# Side-chain swaps in a nanobody designed against TehB

The target is the putative S-adenosyl-L-methionine-dependent methyltransferase TehB from Alphaproteobacteria.

Target sequence: MPQDPFATLEKYSESPLFDQDSIPEALQRDHNTKPGVWGKICVSEGELIYLRDDRPAMIVTPEAPSIIYPQELHSVHPRGRVTFKVEFYRSKNPGDWA

Starting nanobody, numbered sequentially along the chain: EVQLVESGGGLVQAGGSLRLSCAASGSIAGAIIVGWYRQAPGKQRVVVASIDRDGILIYSNSVKGRFTISRDNAKNTVYLQMNSLKPEDTAVYYCWLFDDDYVFYWGQGTQVTVSS

A model of the two together, with the target as the first chain:
């Protein structure tokens, strides 16, 4: 059974809210996090398309936040009107930090 | 760690202009994104403008054509020129920076109040 990957993580950073007009271009191109850095895509209204090369496209909704895995290339794209933020997480143990 | 200090806010009449400045304690040239967001009383923080490392500009629809973001990497300063101000622009304005370690920084904010 997969374990909750966030059980040993802490939030250390959080973006402001973006919408379909204000989402930075950098997030709409392939990018990734550094080792040990996890993300959580949190949609508060609407839908966001979440793309990864080796996985089916996902639709992120308020009811179904999505995980950004360390070093995994991805991009996000508005699907109409949307409001979202990204939370960033790392190990609670400072010895594990890169 | 980067510290950001906003200035230039104040009280202005509708139709007026203000120029906000954000002084950074460190280099902003390596930041992935720099920008401005605002928070009106009782509302969530929302992004109004950003500029990335490649110079690509993004504005929210509510400020397009009225606001201009710019930066001066030599002075480690980000600016927001706000023209044609409306009462709905009343908010605390925060400069923010997204660095290459995926850390968001923001300052203490500067109050902008637009009277009718």
């Amino acid at each position: 059974m997969p374990q909750d990957p966030f059980a040993t993580l802490e939030k250390y950073s959080e973006s402001p809210l973006f919408d379909q007009d204000s989402i930075p271009e950098a997030l709409q191109r392939d990018h990734n996090t550094k080792p040990g850095v996890w993300g959580k895509i949190c949609v508060s209204e609407g839908e966001l398309i979440y793309l990864r090369d080796d996985r089916p496209a996902m639709i992120v909704t308020p009811e179904a936040p999505s995980i950004i895995y360390p070093q995994e290339l991805h991009s996000v794209h508005p699907r109409g009107r949307v409001t979202f933020k990204v939370e960033f997480y790392r190990s609670k143990n400072p010895g594990d930090w890169a | 760690e980067v510290q950001l200090v906003e200035s230039g806010g104040g009280l202005v009449q509708a139709g007026g202009s203000l120029r906000l400045s954000c002084a950074a304690s460190g280099s902003i040239a390596g930041a992935i994104i720099v920008g401005w967001y605002r928070q009106a009383p009782g509302k969530q923080r929302v992004v109004v403008a950003s500029i990335d490392r490649d110079g690509i500009l993004i504005y929210s629809n509510s400020v397009k054509g009225r606001f201009t973001i710019s930066r001066d990497n030599a002075k480690n300063t980000v600016y927001l020129q706000m023209n044609s101000l409306k009462p709905e622009d009343t908010a605390v304005y925060y400069c923010w920076l997204f660095d290459d370690d995926y850390v968001f920084y923001w300052g203490q904010g500067t109050q902008v109040t637009v009277s009718s």

All structures and binding effects described here are model predictions, and experiments might show something different.

(1) Two swaps in CDR3, D to R at position 101 and V to T at position 103, put the mutant ahead of the starting nanobody in the prediction. The starting nanobody cannot be placed reliably on the target, whereas this mutant can. R101 makes a backbone hydrogen bond to target Y12, and T103 grazes target Y12 and S13. These modest contacts do not reveal which swap matters. Both are kept, and the mutant becomes the working design.

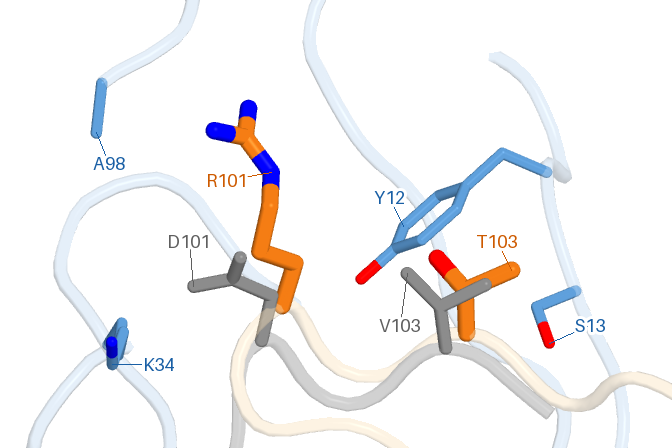
D to R at position 101 and V to T at position 103 near target Y12, S13 and K34, with old side chains in gray, new ones in orange and target residues in blue. Throughout, dashed lines are the polar contacts of just the one model drawn; a bond that most other predictions lack is treated as absent in the text.

(2) With S to T at position 50 and D to F at position 52, both in CDR2, predicted binding is much weaker. In the working design, S50 lightly touches target P24, and D52 forms a salt bridge with target R29. The mutant has no dependable binding mode. Phenylalanine cannot supply the charge that pairs with arginine, a likely cause, although the threonine may also contribute.

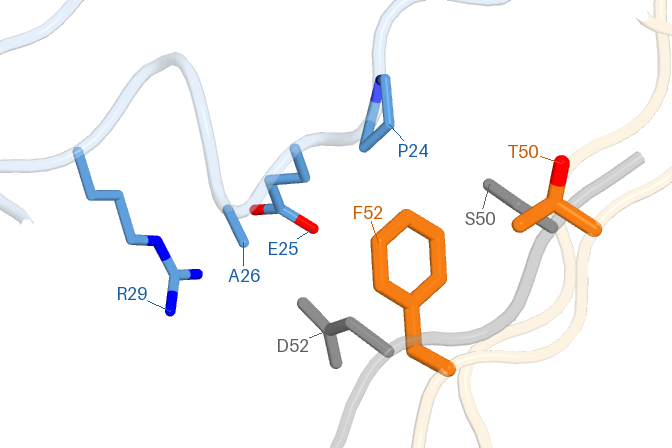
S to T at position 50 and D to F at position 52, with target P24, E25, A26 and R29.

(3) Swapping D to Y at position 100 and Y to L at position 102 in CDR3 is strongly disfavored by the calculation. D100 has a backbone hydrogen bond to target K34. Y102 hydrogen-bonds to target Y12 and the N32 backbone, and lies against target N32, T33, K34, V37 and F88. The mutant cannot be positioned with confidence, and either swap could be responsible.

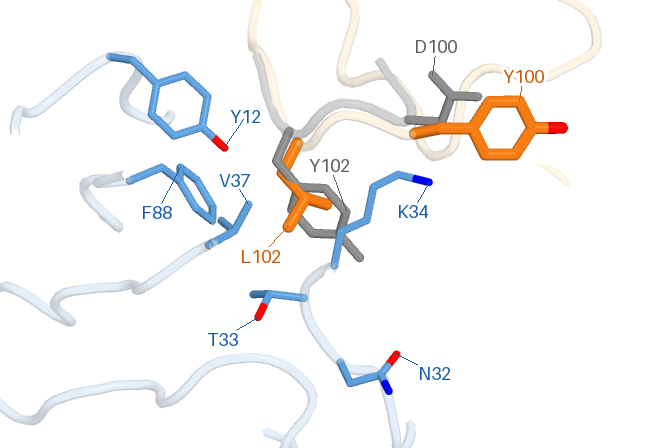
D to Y at position 100 and Y to L at position 102, with target Y12, N32, T33, K34, V37 and F88.

(4) F to L at position 104, in CDR3, is predicted to diminish binding. F104 makes a backbone hydrogen bond to target S13 and nestles against target E14, S15, P16 and F88. Leucine is also hydrophobic, yet gives no reliable complex, suggesting that this patch suits the broad, flat face of a ring.

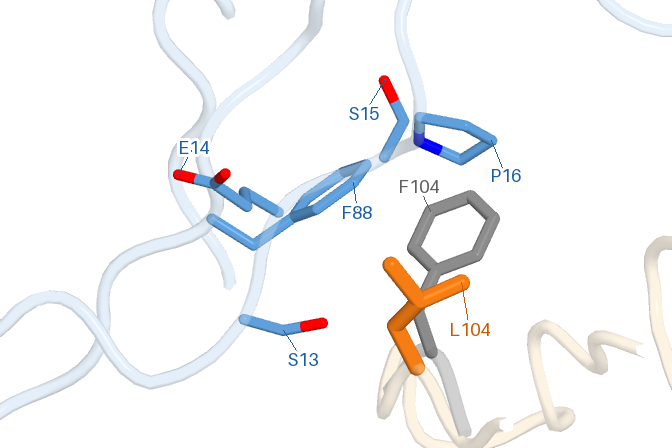
F to L at position 104, overlaid on the earlier design's pose, with target S13 to P16 and F88.

(5) The mutant with F to Y at position 98 and Y to F at position 102 comes out behind in the prediction. One CDR3 ring gains a hydroxyl while another loses one, and the placement becomes uncertain. F98 rests on target F88, where a polar group may be unwelcome. Phenylalanine at binder position 102 also lacks the hydroxyl that presumably bonds to the backbone of target N32.

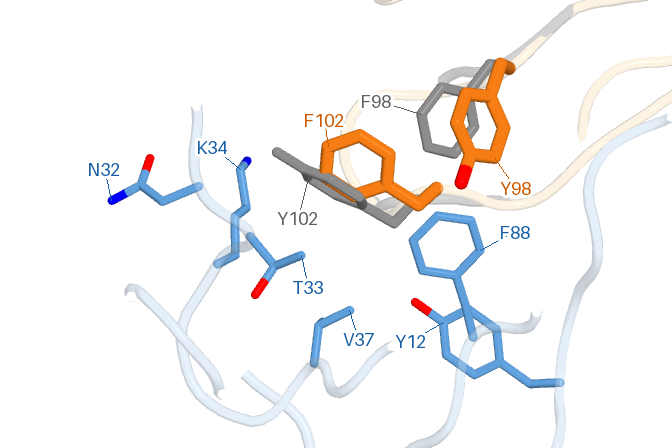
F to Y at position 98 and Y to F at position 102, overlaid on the earlier design's pose, with target Y12, N32, K34 and F88.

(6) For F to W at position 104, the predicted effect is negative. Tryptophan is aromatic, but no convincing arrangement replaces the fit of phenylalanine against target E14, S15, P16 and F88. Aromatic character alone appears insufficient, and the larger double ring may be too bulky here.

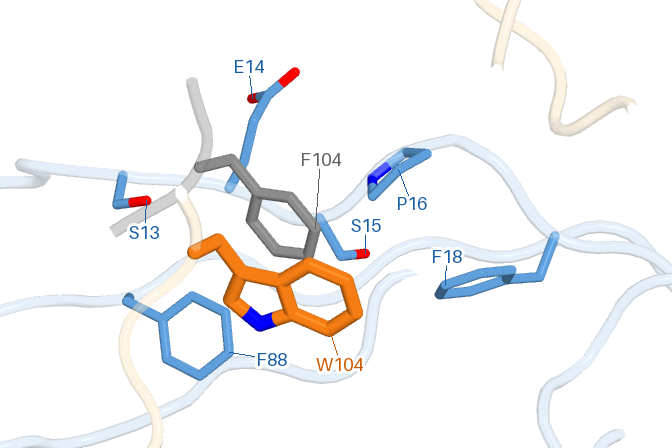
F to W at position 104, with target S13 to P16, F18 and F88.

(7) Y to E at position 102 with T to S at position 103 leaves predicted binding about the same. E102 keeps the backbone hydrogen bond to target Y12 and the contacts with target T33 and K34. It bonds to the backbone of target K34 instead of N32 and gives up packing against target N32, V37 and F88. S103 skims target Y12 and S13, as threonine does. The ring at binder position 102 thus seems dispensable, but neither swap is carried forward.

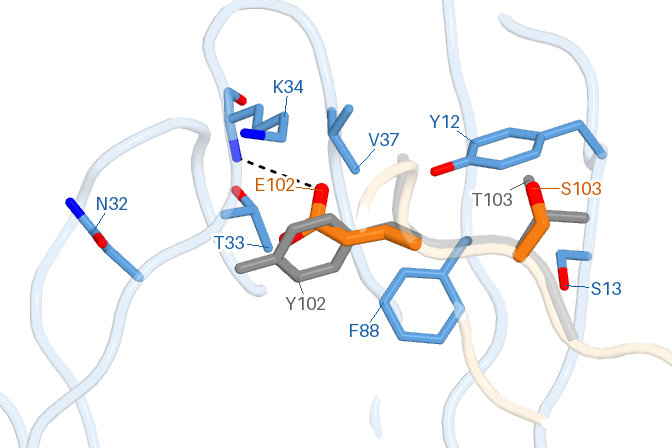
Y to E at position 102 and T to S at position 103, with target Y12, S13, N32, T33 and K34.

(8) In CDR2, D to T at position 52 and D to Y at position 54 are together predicted to diminish binding sharply. Both aspartates form salt bridges with target R29 in the working design. With two neutral replacements, the nanobody has no well-defined position, consistent with a need for negative charge opposite this arginine.

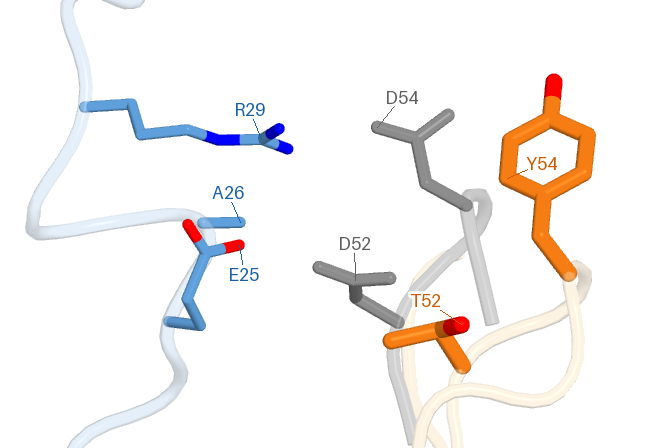
D to T at position 52 and D to Y at position 54, with target E25, A26 and R29.

(9) F to Y at position 98, on its own, comes out far behind in the prediction. One added hydroxyl on the ring that meets target F88 is enough to unsettle the modelled complex, perhaps through crowding or burial of a polar group. Mutant 5 contains the same swap and suffers less, a difference the contacts do not explain.

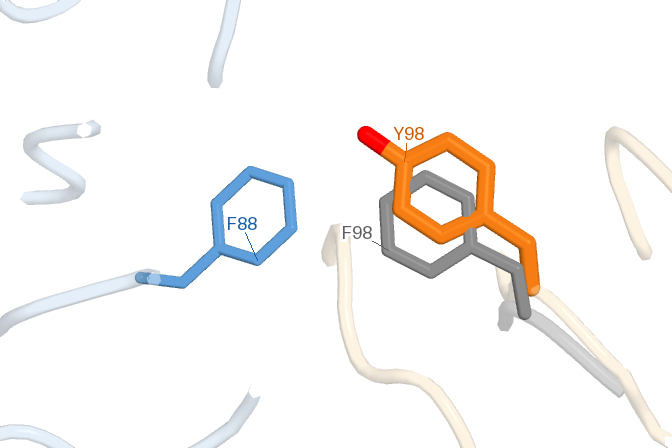
F to Y at position 98, beside target F88.

(10) Combining D to Y at position 100 with F to S at position 104 has a strongly negative predicted effect. The swaps alter the residue whose backbone bonds to target K34 and remove the ring that lies against target P16 and F88. No trustworthy placement remains. Lost packing is a plausible cause, but this mutant cannot separate the two swaps.

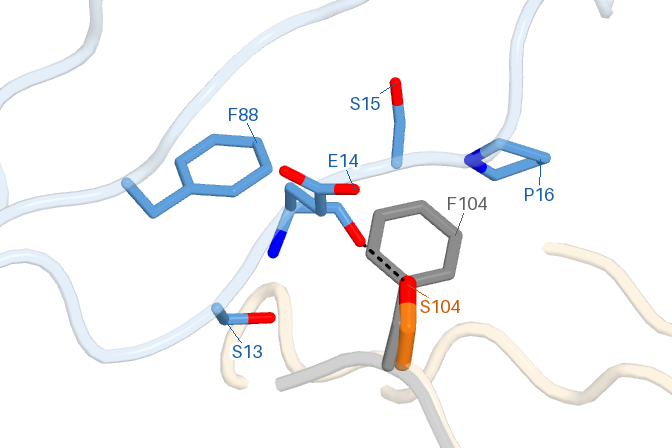
F to S at position 104, with target S13 to P16 and F88.

(11) With F to S at position 104 alone, predicted binding is much weaker. Serine is too small to cover the surface from target E14 to P16 and F88, which probably explains why the complex is again poorly defined. This swap suffices for a large loss, so mutant 10 says little about binder position 100.

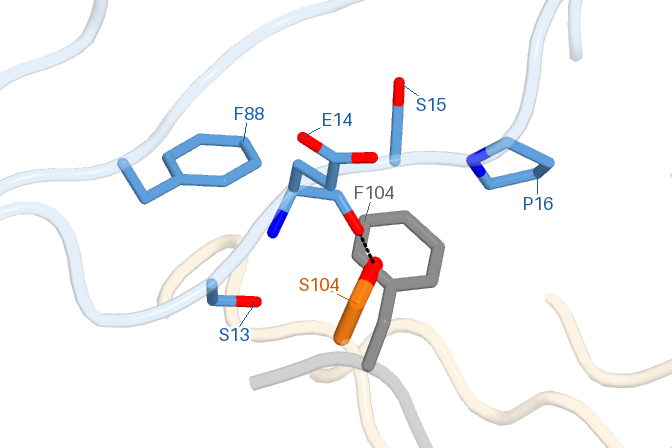
F to S at position 104, beside target S13, E14, S15, P16 and F88.

(12) The calculation strongly disfavors F to T at position 104. Threonine has one more methyl group than serine, but likewise yields no credible binding mode. A short, polar, branched side chain appears unable to replace the ring against target P16 and F88.

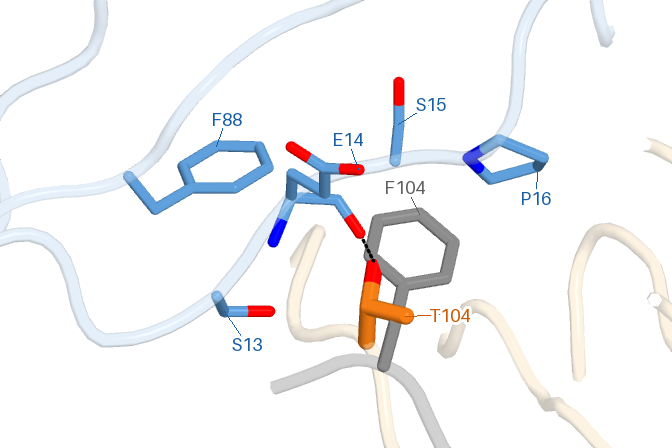
F to T at position 104, with target S13 to P16 and F88.

(13) I to Q at position 56, in CDR2, comes out behind in the prediction. I56 leans on target E25, and with glutamine the nanobody's position is uncertain. Although glutamate is charged at its tip, its methylene groups offer a nonpolar surface, which isoleucine may cover better than a flexible amide does.

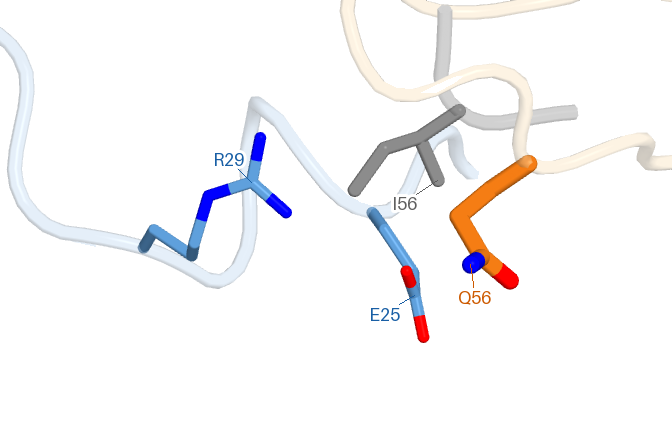
I to Q at position 56, with target E25 and R29.

(14) F to N at position 98 is predicted to diminish binding greatly. A small polar side chain replaces the ring that contacts target F88, and no reliable complex emerges. Together with the tyrosine result, this suggests that the site prefers a wholly nonpolar ring.

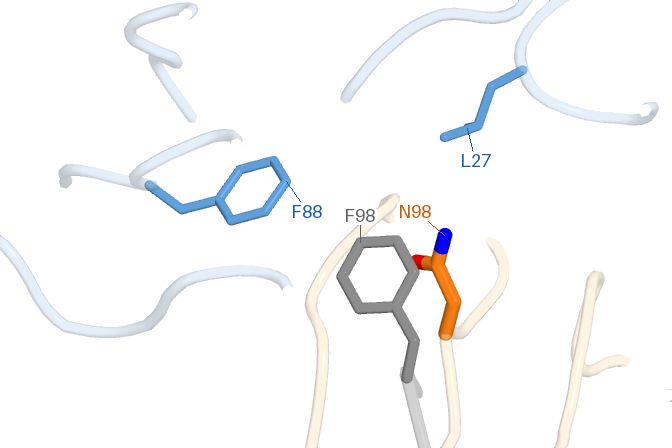
F to N at position 98, with target L27 and F88.

(15) I to Q at position 58 in CDR2, with R to D at position 101 in CDR3, is predicted to boost binding. I58 contacts target S22, P24 and E25, whereas Q58 lies against target I23 and P24. The restored D101 only brushes target Y12 and K34, without the backbone hydrogen bond that R101 makes to target Y12. The contacts offer no clear reason for the gain, and neither swap can be credited alone, though the arginine from mutant 1 is evidently not required here. This mutant becomes the working design, retaining T103.

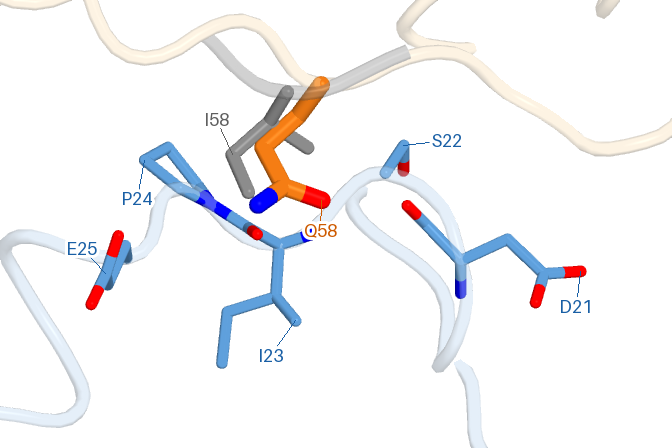
I to Q at position 58, with target D21 to E25.

(16) For F to E at position 104, the predicted effect is large and negative. The ring's packing against target P16 and F88 gives way to an uncertain placement. Glutamate would bring a charge onto this nonpolar surface and close to target E14, both probably unfavorable.

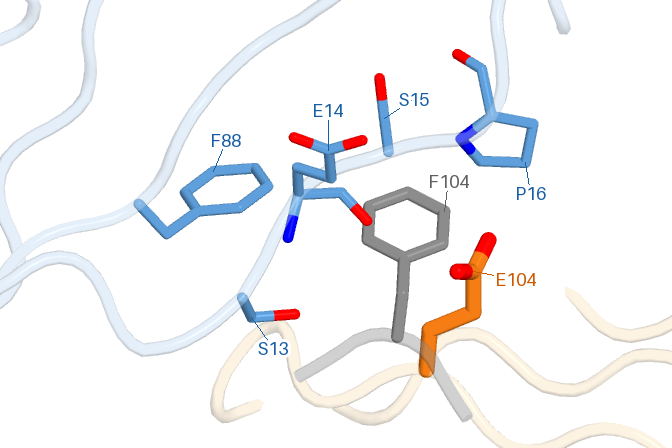
F to E at position 104, with target S13 to P16 and F88.

(17) Q to L at position 58 makes predicted binding much weaker. Q58 sits against target I23 and P24, while the leucine mutant has no settled position. Hydrophobicity alone is an unlikely explanation, because isoleucine supports a defined complex in the earlier working design. Side-chain shape may matter, but the contacts leave the cause open.

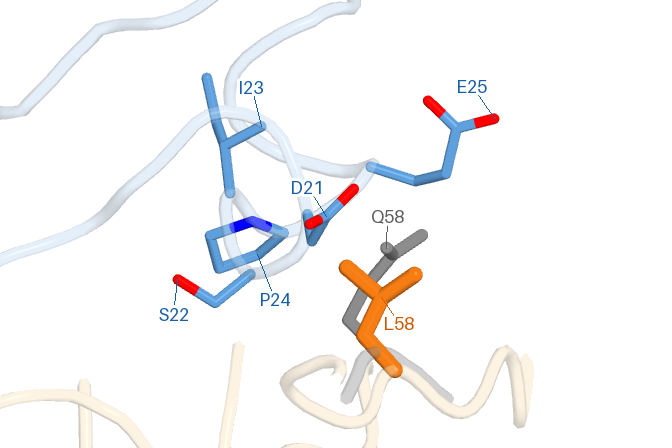
Q to L at position 58, with target D21 to E25.

(18) Y to P at position 102 comes out far ahead in the prediction. In the working design, Y102 contacts target N32, T33 and K34 and bonds to the target N32 backbone. P102 instead fits against target T33, V37 and F88, and keeps the backbone hydrogen bond to target Y12. Proline restricts the backbone and may hold CDR3 in a suitable shape while presenting a compact nonpolar ring.

Elsewhere, binder D101 gains a salt bridge with target K34, binder I33 meets target A26, and binder V46 meets target L17. Binder W96 loses its contact with target P16, and binder D100 its backbone bond to target K34. The benefit may therefore reflect a wider adjustment of the interface. The proline is kept in the working design.

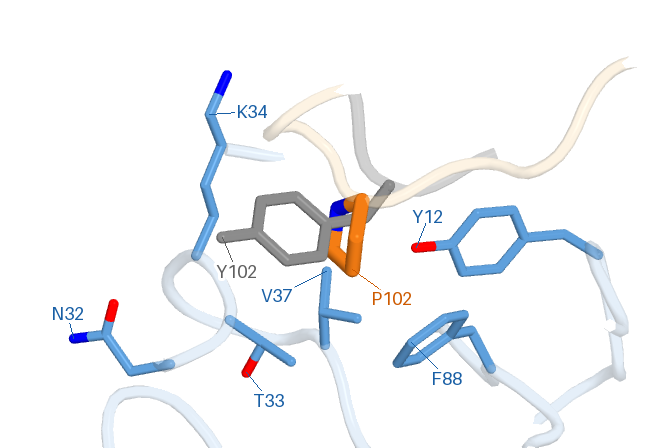
Y to P at position 102, with target Y12, N32, T33, K34, V37 and F88.

(19) D to R at position 101 with F to Y at position 104 is strongly disfavored by the calculation. R101 trades the salt bridge with target K34 for a bond between their backbones and packing against target Y12 and K34. Y104 keeps the contacts of phenylalanine, with target S13 to P16, F18 and F88. Binder D100 now pairs with target K34, while binder W96 and F98 gain contacts with target P16 and L27, respectively.

In the framework, however, R45 loses its salt bridge with target E14 and its backbone bond with target L17, and binder V46 also parts from L17. These losses may outweigh the gains, although neither swap is isolated. The working design is unchanged.

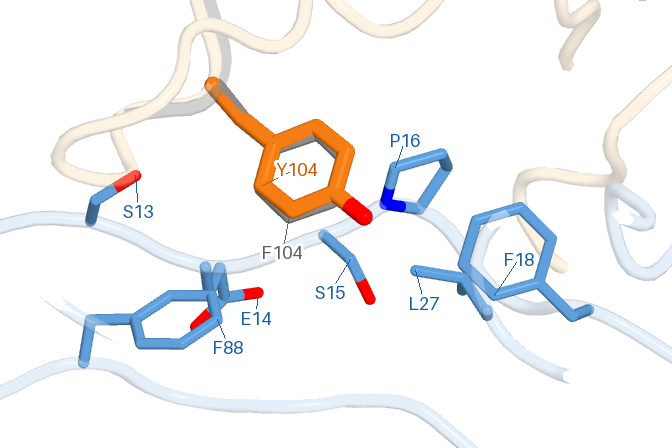
F to Y at position 104, with target S13 to P16, F18, L27 and F88.

The best design overall is mutant 18, which differs from the start by I to Q at position 58, Y to P at position 102 and V to T at position 103. Its predicted binding is much stronger than that of the starting nanobody, and its interface is modelled with moderate confidence.

Final sequence: EVQLVESGGGLVQAGGSLRLSCAASGSIAGAIIVGWYRQAPGKQRVVVASIDRDGILQYSNSVKGRFTISRDNAKNTVYLQMNSLKPEDTAVYYCWLFDDDPTFYWGQGTQVTVSS

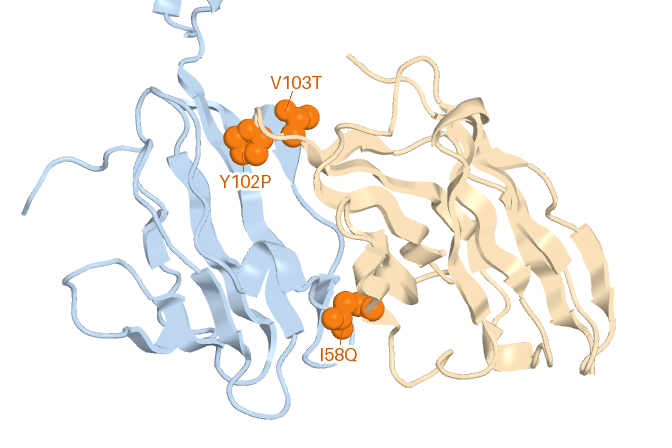
The whole final complex, with the target in pale blue, the binder in pale orange and side chains that differ from the start as orange spheres.

Against this target, the predictions favor a CDR3 that gathers nonpolar side chains around target F88. Binder position 104 calls for phenylalanine, which also covers target E14 to P16 and F18. Leucine and tryptophan fall behind there, and serine, threonine and glutamate far behind. Binder position 98 likewise favors phenylalanine over tyrosine or asparagine, and proline is the best residue tried at position 102.

Around this core, the calculation favors acidic binder residues facing basic target residues: aspartate in CDR2, D54 in the final complex, opposite target R29, and D101 opposite target K34. Along target S22 to E25, it prefers isoleucine to glutamine at binder position 56 and glutamine to leucine at position 58. Framework residues Q44 to V47 also line target L17, with binder R45 pairing with target E14, although no swap tests them directly. The changes to avoid, according to the predictions, are resizing or adding polarity to the rings at binder positions 98 and 104, stripping negative charge from CDR2, and gaining loop contacts at the expense of those made by the framework.